Designing a minibinder against an Acidobacteriota barrel protein

Target, an allene oxide cyclase barrel-like domain-containing protein from Acidobacteriota, or possibly one domain of it: MRSTTRYFGLSLEVILLLASLGTTAFAKNPTCSEVGGAILTNIGGFGQIDGHPTTLGPATGDLKGAVGVEIKDVNQSSTVITVQHHWVTENGDTLNIDEAQAAGMFLPNSALFAITDYKITLSGGTGRFANATGQMNAIGEVDFSTGHAILRYSGQICYSAQERR

Starting binder, 85 residues: SKSLFMVMLEFGKMLGPDGEAFEKFYDLVMQFMKELPTDDEKEKEKIAAEVVEKFIEEKKKKGESPEDLVKDLKEFLKEEKPKLQ

Folding the sequences together gives this model.
Amino acid sequence: MRSTTRYFGLSLEVILLLASLGTTAFAKNPTCSEVGGAILTNIGGFGQIDGHPTTLGPATGDLKGAVGVEIKDVNQSSTVITVQHHWVTENGDTLNIDEAQAAGMFLPNSALFAITDYKITLSGGTGRFANATGQMNAIGEVDFSTGHAILRYSGQICYSAQERR
Amino acid sequence: SKSLFMVMLEFGKMLGPDGEAFEKFYDLVMQFMKELPTDDEKEKEKIAAEVVEKFIEEKKKKGESPEDLVKDLKEFLKEEKPKLQ
Repeated sequence: MRSTTRYFGLSLEVILLLASLGTTAFAKNPTCSEVGGAILTNIGGFGQIDGHPTTLGPATGDLKGAVGVEIKDVNQSSTVITVQHHWVTENGDTLNIDEAQAAGMFLPNSALFAITDYKITLSGGTGRFANATGQMNAIGEVDFSTGHAILRYSGQICYSAQERR
Repeated sequence: SKSLFMVMLEFGKMLGPDGEAFEKFYDLVMQFMKELPTDDEKEKEKIAAEVVEKFIEEKKKKGESPEDLVKDLKEFLKEEKPKLQ
């Protein structure tokens, strides 16, 4: 049981190599997280971005913060809305969200507009989102009797190793 | 000027939680646009928004039932349609 020369020589060199690899390998791996929560906003006559109506309210869950949408176009015949969300998480970091189309329909005998298909694409941002990517799905409804919008969002965000510097 | 989306929201708030009244309102607006003498869908939406907004501005009374608001809108749309050649 005394191959001590072999263990000592190889062990020292292997320990130094493993320690070196351990410190760098973690820092270079991207990190992906499942995210989910709710968007709770109000559509009002609050100011406009380029003449487009906007919303504002809280987001809950993994992306907790303040969120709003710019309503850039409405296609009444197809019930498709061109939207761009603006999102600031509670520590001040922002998500850069692509413009997208949300599809929906008015529910029978109601003032509810159901949002049935809406994909949210994240293409960077600030702070921890600086080189992040992601895709989420959102569904919910807009109540035309109040202007309240409620959506549930869920999906995945992947952070680059640079976000950990 | 407001978009048709925003004008529909404004009128929906006046109707309150009455879903039947809202559906009738929606159907009136869609039918009004269908009957306009143009094929341009964006122009139809603009005209409808302007006419419904005018109704909202002139009608700013409290206490009317949702049914009476929709009835009054129907009459207003009949009166405005001939002016829109």

The target site combines hydrophobic strand residues, including I43, I71, V74 and F106, with loops carrying Q76, N109, S110 and F144. The binder's first helix lies against I43 and F144, its second faces F106 through A111, and its third reaches D73, V74 and Q76. All structures and binding effects here are computed, not measured.

1. Would K13M+G19A hurt the binder's predicted grip? Yes, it would weaken it greatly. In the starting design, binder K13 rests on target T146 and makes a backbone hydrogen bond with F144, while binder G19 makes one with S110. The variant has no reliable pose, and the two mutations cannot be judged separately. The starting design stays.

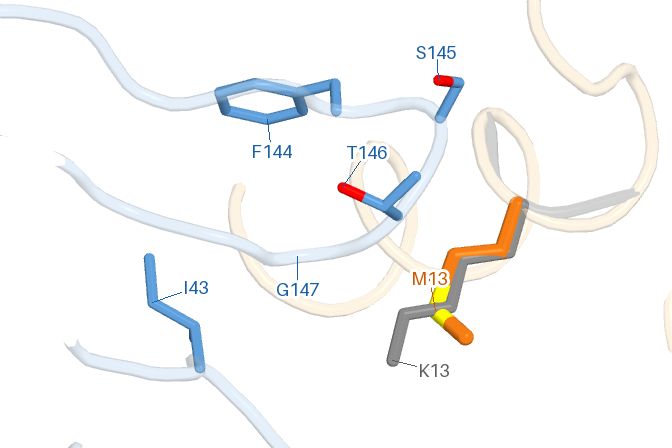
K13M, overlaid on the earlier pose near target F144 and T146, with the old side chain gray, the new one orange and target residues blue. Throughout, dashed lines are the polar contacts of just the one model drawn; only those that persist from model to model count as bonds in the text.

2. After L9K, is the binder predicted to bind more or less avidly? Less avidly, so the mutation is dropped. Lysine touches the same target residues as leucine, I43, F144 and G147, but probably pays for bringing a charge into this greasy patch.

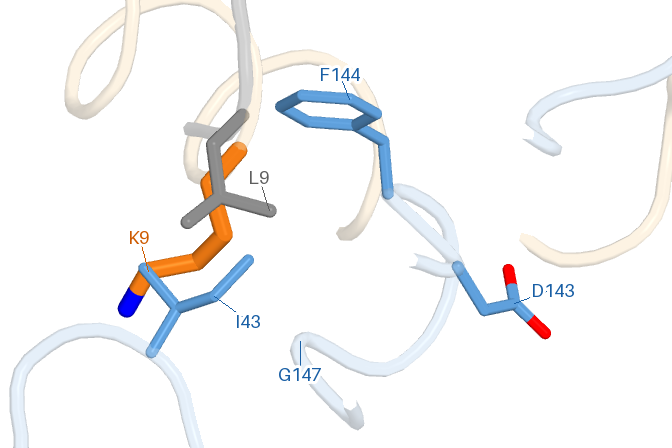
L9K beside target I43, D143, F144 and G147.

3. Does F22Y push predicted affinity up or down? Far down. Binder F22, in the second helix, nestles among target F106, S110, A111 and F144, whereas the tyrosine variant cannot be placed confidently. The added hydroxyl may lack room or a hydrogen-bond partner. Phenylalanine stays.

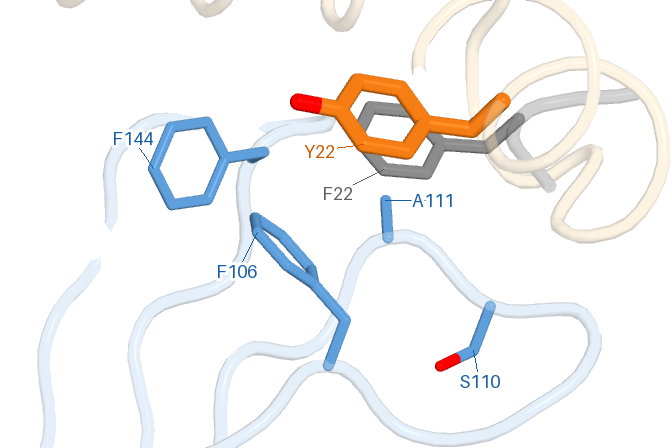
F22Y among target F106, S110, A111 and F144.

4. Would L9W+E20T harm modelled binding? Yes, severely, and no dependable pose remains. Tryptophan may be too bulky for leucine's place between target I43 and F144. Binder E20 only grazes target N109, although its mutation could also contribute. Neither is kept.

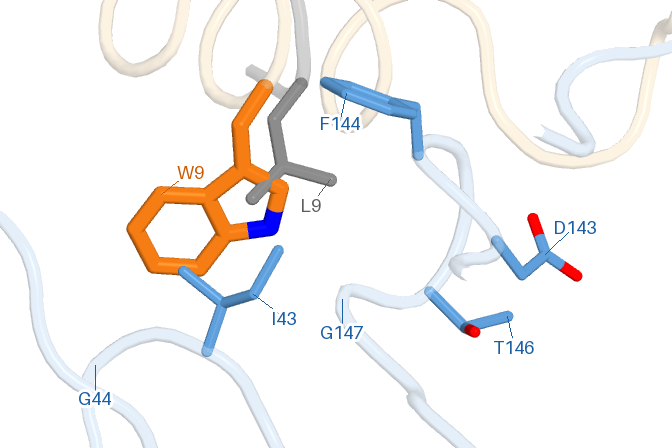
L9W near target I43, F144, T146 and G147.

5. With K13Q, is binding expected to be tighter or looser? Much looser, so lysine stays. The binder shifts, and position 13 trades target F144 and T146 for contact with P53 and a hydrogen bond to the T54 backbone. Binder F5 picks up target I81, but L4 loses Q76 and L9 loses G147. New contacts evidently need not make up for a displaced interface.

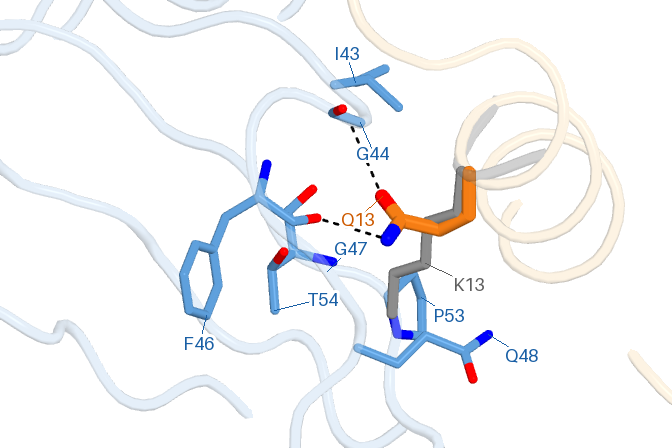
K13Q near target P53 and T54, with the two binders superimposed.

6. Which way does G12A+E20Q move predicted affinity? Sharply down, with no trustworthy pose, and the pair is discarded. Binder G12 lightly brushes target F144 and S145, as E20 does N109. Even a methyl group at position 12 might hold the first helix off the loop, but this step does not isolate that effect.

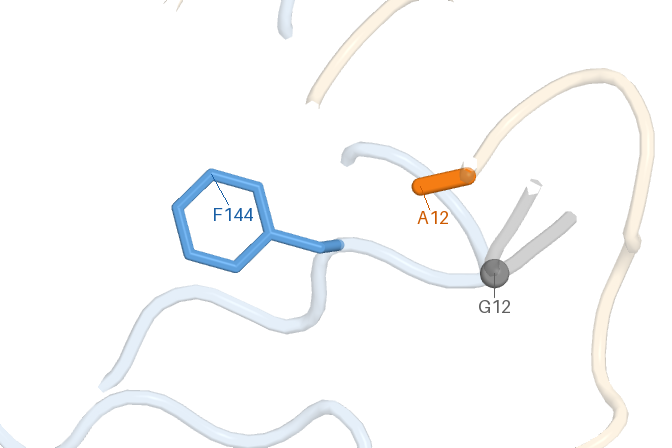
G12A next to target F144.

7. Would G12H+K42M loosen the predicted grip? Yes, greatly, and the pose becomes uncertain. Histidine adds a ring where glycine lay near target F144 and S145. Methionine cannot reproduce binder K42's salt bridge to target D73 or its hydrogen bond to the V74 backbone. Either mutation could be responsible, and both are dropped.

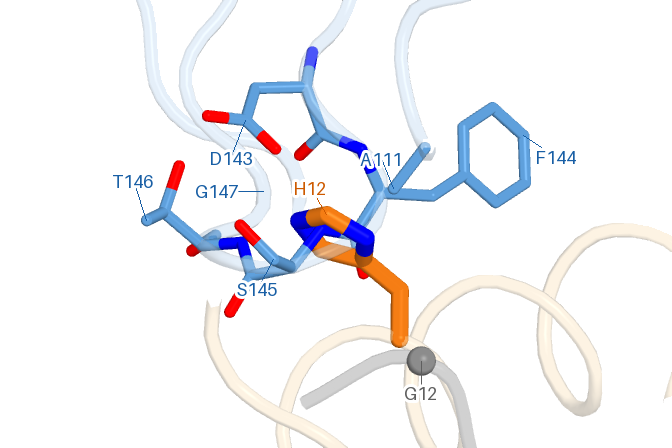
G12H, overlaid on the earlier pose near target F144, S145 and T146.

8. After E23R, does the modelled binder hold on more or less avidly? Far less avidly, so glutamate stays. Arginine still touches target N109 but loses the hydrogen bond to its backbone, plausibly because its side chain donates hydrogen bonds where glutamate accepts them. Binder L9 also loses target G147, and F22 loses S110.

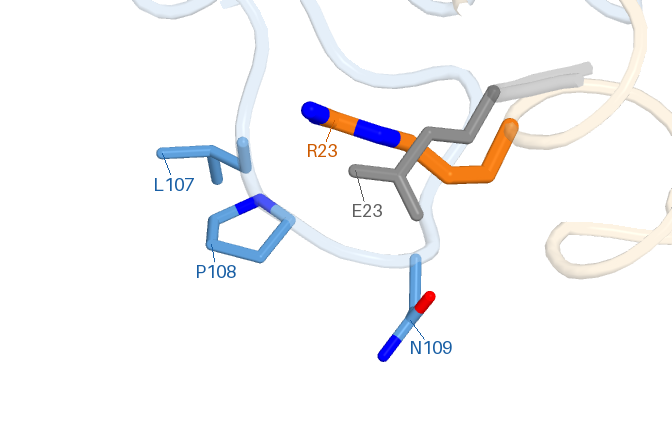
E23R beside target L107, P108 and N109.

9. Does K13E+F22Y raise or lower predicted affinity? It lowers it drastically, leaving no reliable pose. Glutamate reverses the binder's charge beside target T146, and tyrosine again adds a hydroxyl near F106 and F144. F22Y alone already does comparable damage, so little can be said about K13E. Neither carries forward.

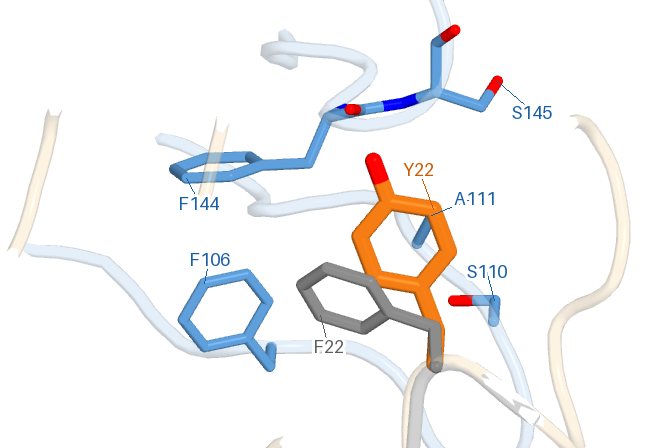
F22Y, overlaid on the earlier pose among target F106, S110, A111 and F144.

10. Would L9F+E23R be expected to hurt binding? Yes, badly, and this variant also lacks a convincing pose. Phenylalanine may crowd leucine's site against target I43, F144 and G147. However, E23R is costly by itself, so the ring cannot be blamed with certainty. The pair is set aside.

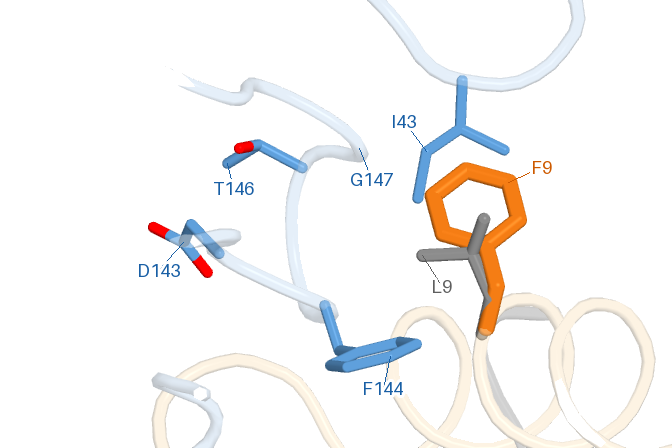
L9F near target I43, F144 and G147.

11. With K13A, is predicted binding stronger or weaker? Much weaker, so the starting design still leads. The binder adopts a different pose, with A13 against target V88 instead of F144 and T146. Alanine could in principle make the same backbone hydrogen bond, so this result and K13Q suggest that lysine's length or charge helps position the helix.

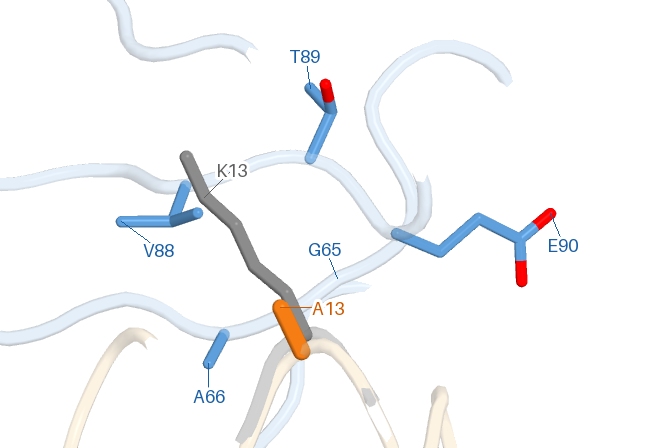
K13A near target V88, with the two binders superimposed.

12. Does L4W send computed affinity up or down? A long way down, and leucine stays. Binder L4 leans on target Q76 near the start of the first helix, while the tryptophan variant has no well-defined pose. The large, rigid indole may not fit beside this loop.

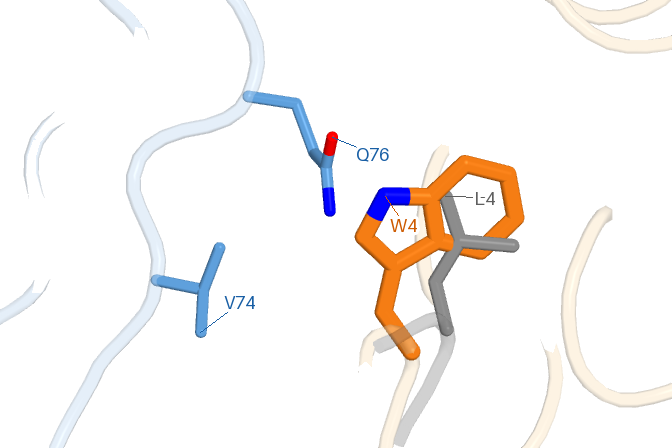
L4W, overlaid on the earlier pose near target V74 and Q76.

13. Would K2T hurt the predicted grip? No, it would improve it, and this variant becomes the best design so far. Position 2 lies in a loop at the binder's N-terminus, where neither lysine nor threonine touches the target consistently. The contacts do not explain the gain.

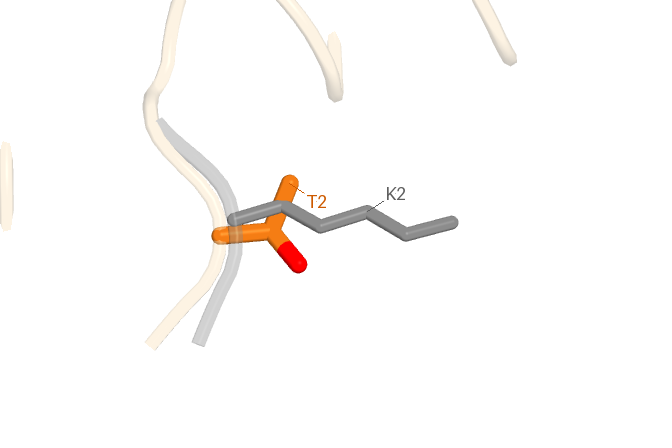
K2T, with no target residue close enough to be drawn.

14. After L9I+Y26R, is the binder predicted to bind more or less avidly? More avidly, and both mutations join K2T in the best design so far. Isoleucine keeps leucine's contacts with target I43, F144 and G147 at the same size and hydrophobicity. Arginine replaces tyrosine against target F106, where its positive charge could interact favorably with the ring. Binder M8 loses F106 and F22 loses S110, yet the pair improves on balance. Neither mutation can take sole credit.

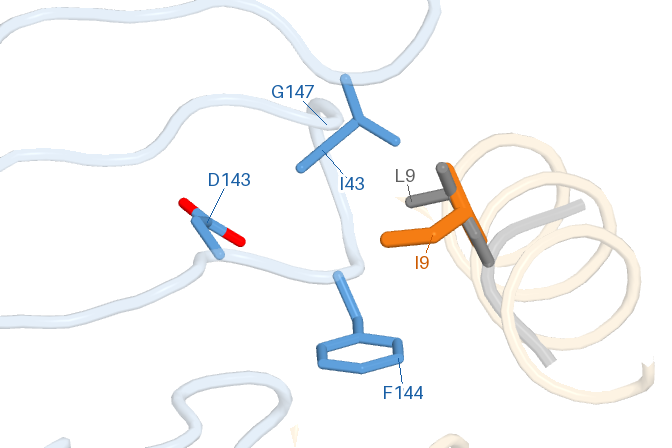
L9I beside target I43, D143, F144 and G147.

15. Does F5Y+E23S push predicted affinity up or down? Neither direction, it seems, so the pair is not adopted. Binder Y5 retains phenylalanine's contacts with target I43, I71, V74 and F144. Serine keeps the hydrogen bond to the target's N109 backbone and adds one to that of S110. Both mutations look tolerable, although opposing effects could be cancelling.

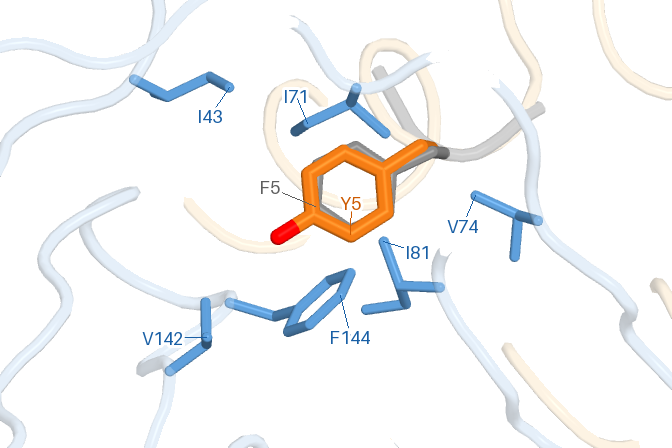
F5Y among target I43, I71, V74, I81 and F144.

16. Would E23Q weaken modelled binding? No, it should hold about steady, and the best design so far stays. Glutamine preserves both the contact with target N109 and the hydrogen bond to its backbone. Alongside E23R and E23S, this suggests that accepting a hydrogen bond matters more here than carrying a negative charge.

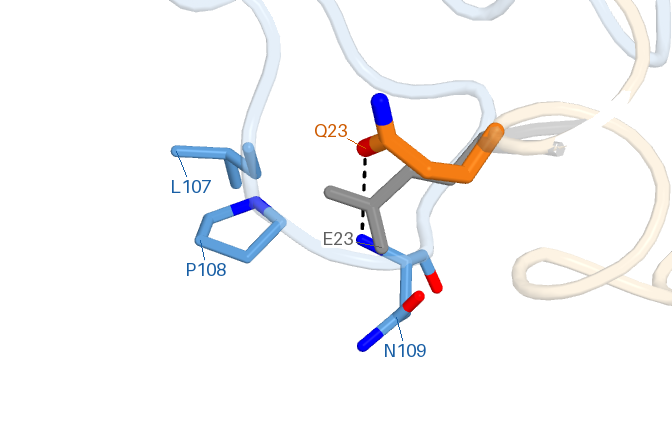
E23Q beside target L107, P108 and N109.

The best design overall comes from step 14 and carries K2T+L9I+Y26R. It is predicted to bind better than the start, with a confidently modelled interface, even though binder K13 and E45 no longer show their hydrogen bonds to target F144 and Q76.

Final binder: STSLFMVMIEFGKMLGPDGEAFEKFRDLVMQFMKELPTDDEKEKEKIAAEVVEKFIEEKKKKGESPEDLVKDLKEFLKEEKPKLQ

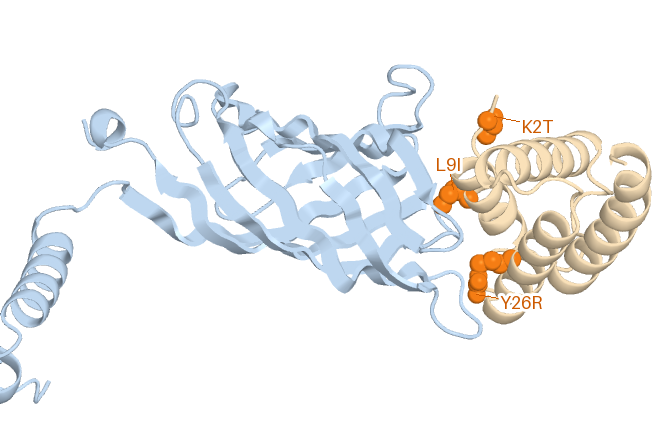
The whole final complex, with the target pale blue, the binder pale orange and the side chains that differ from the start as orange spheres.

For this target, the predictions favor a closely fitted hydrophobic core around I43 and F144, supplied by binder F5, M6, M8, I9 and F22. Position 9 suits a medium aliphatic side chain, since lysine costs binding and aromatic rings appear only in much poorer double mutants. Position 22 calls for phenylalanine over tyrosine, while position 5 seems to accept either.

Around that core, the predictions favor lysine at binder position 13 against target T146, and a hydrogen-bond acceptor such as glutamate or glutamine at position 23 for the N109 backbone. Arginine at 26 suits target F106, at least alongside I9, and threonine at 2 helps for unclear reasons. Keeping G12, G19 and the K42 salt bridge to target D73 is prudent, though their mutations are tested only in pairs. The clearest things to avoid are tryptophan at 4, lysine at 9, glutamine or alanine at 13, tyrosine at 22 and arginine at 23.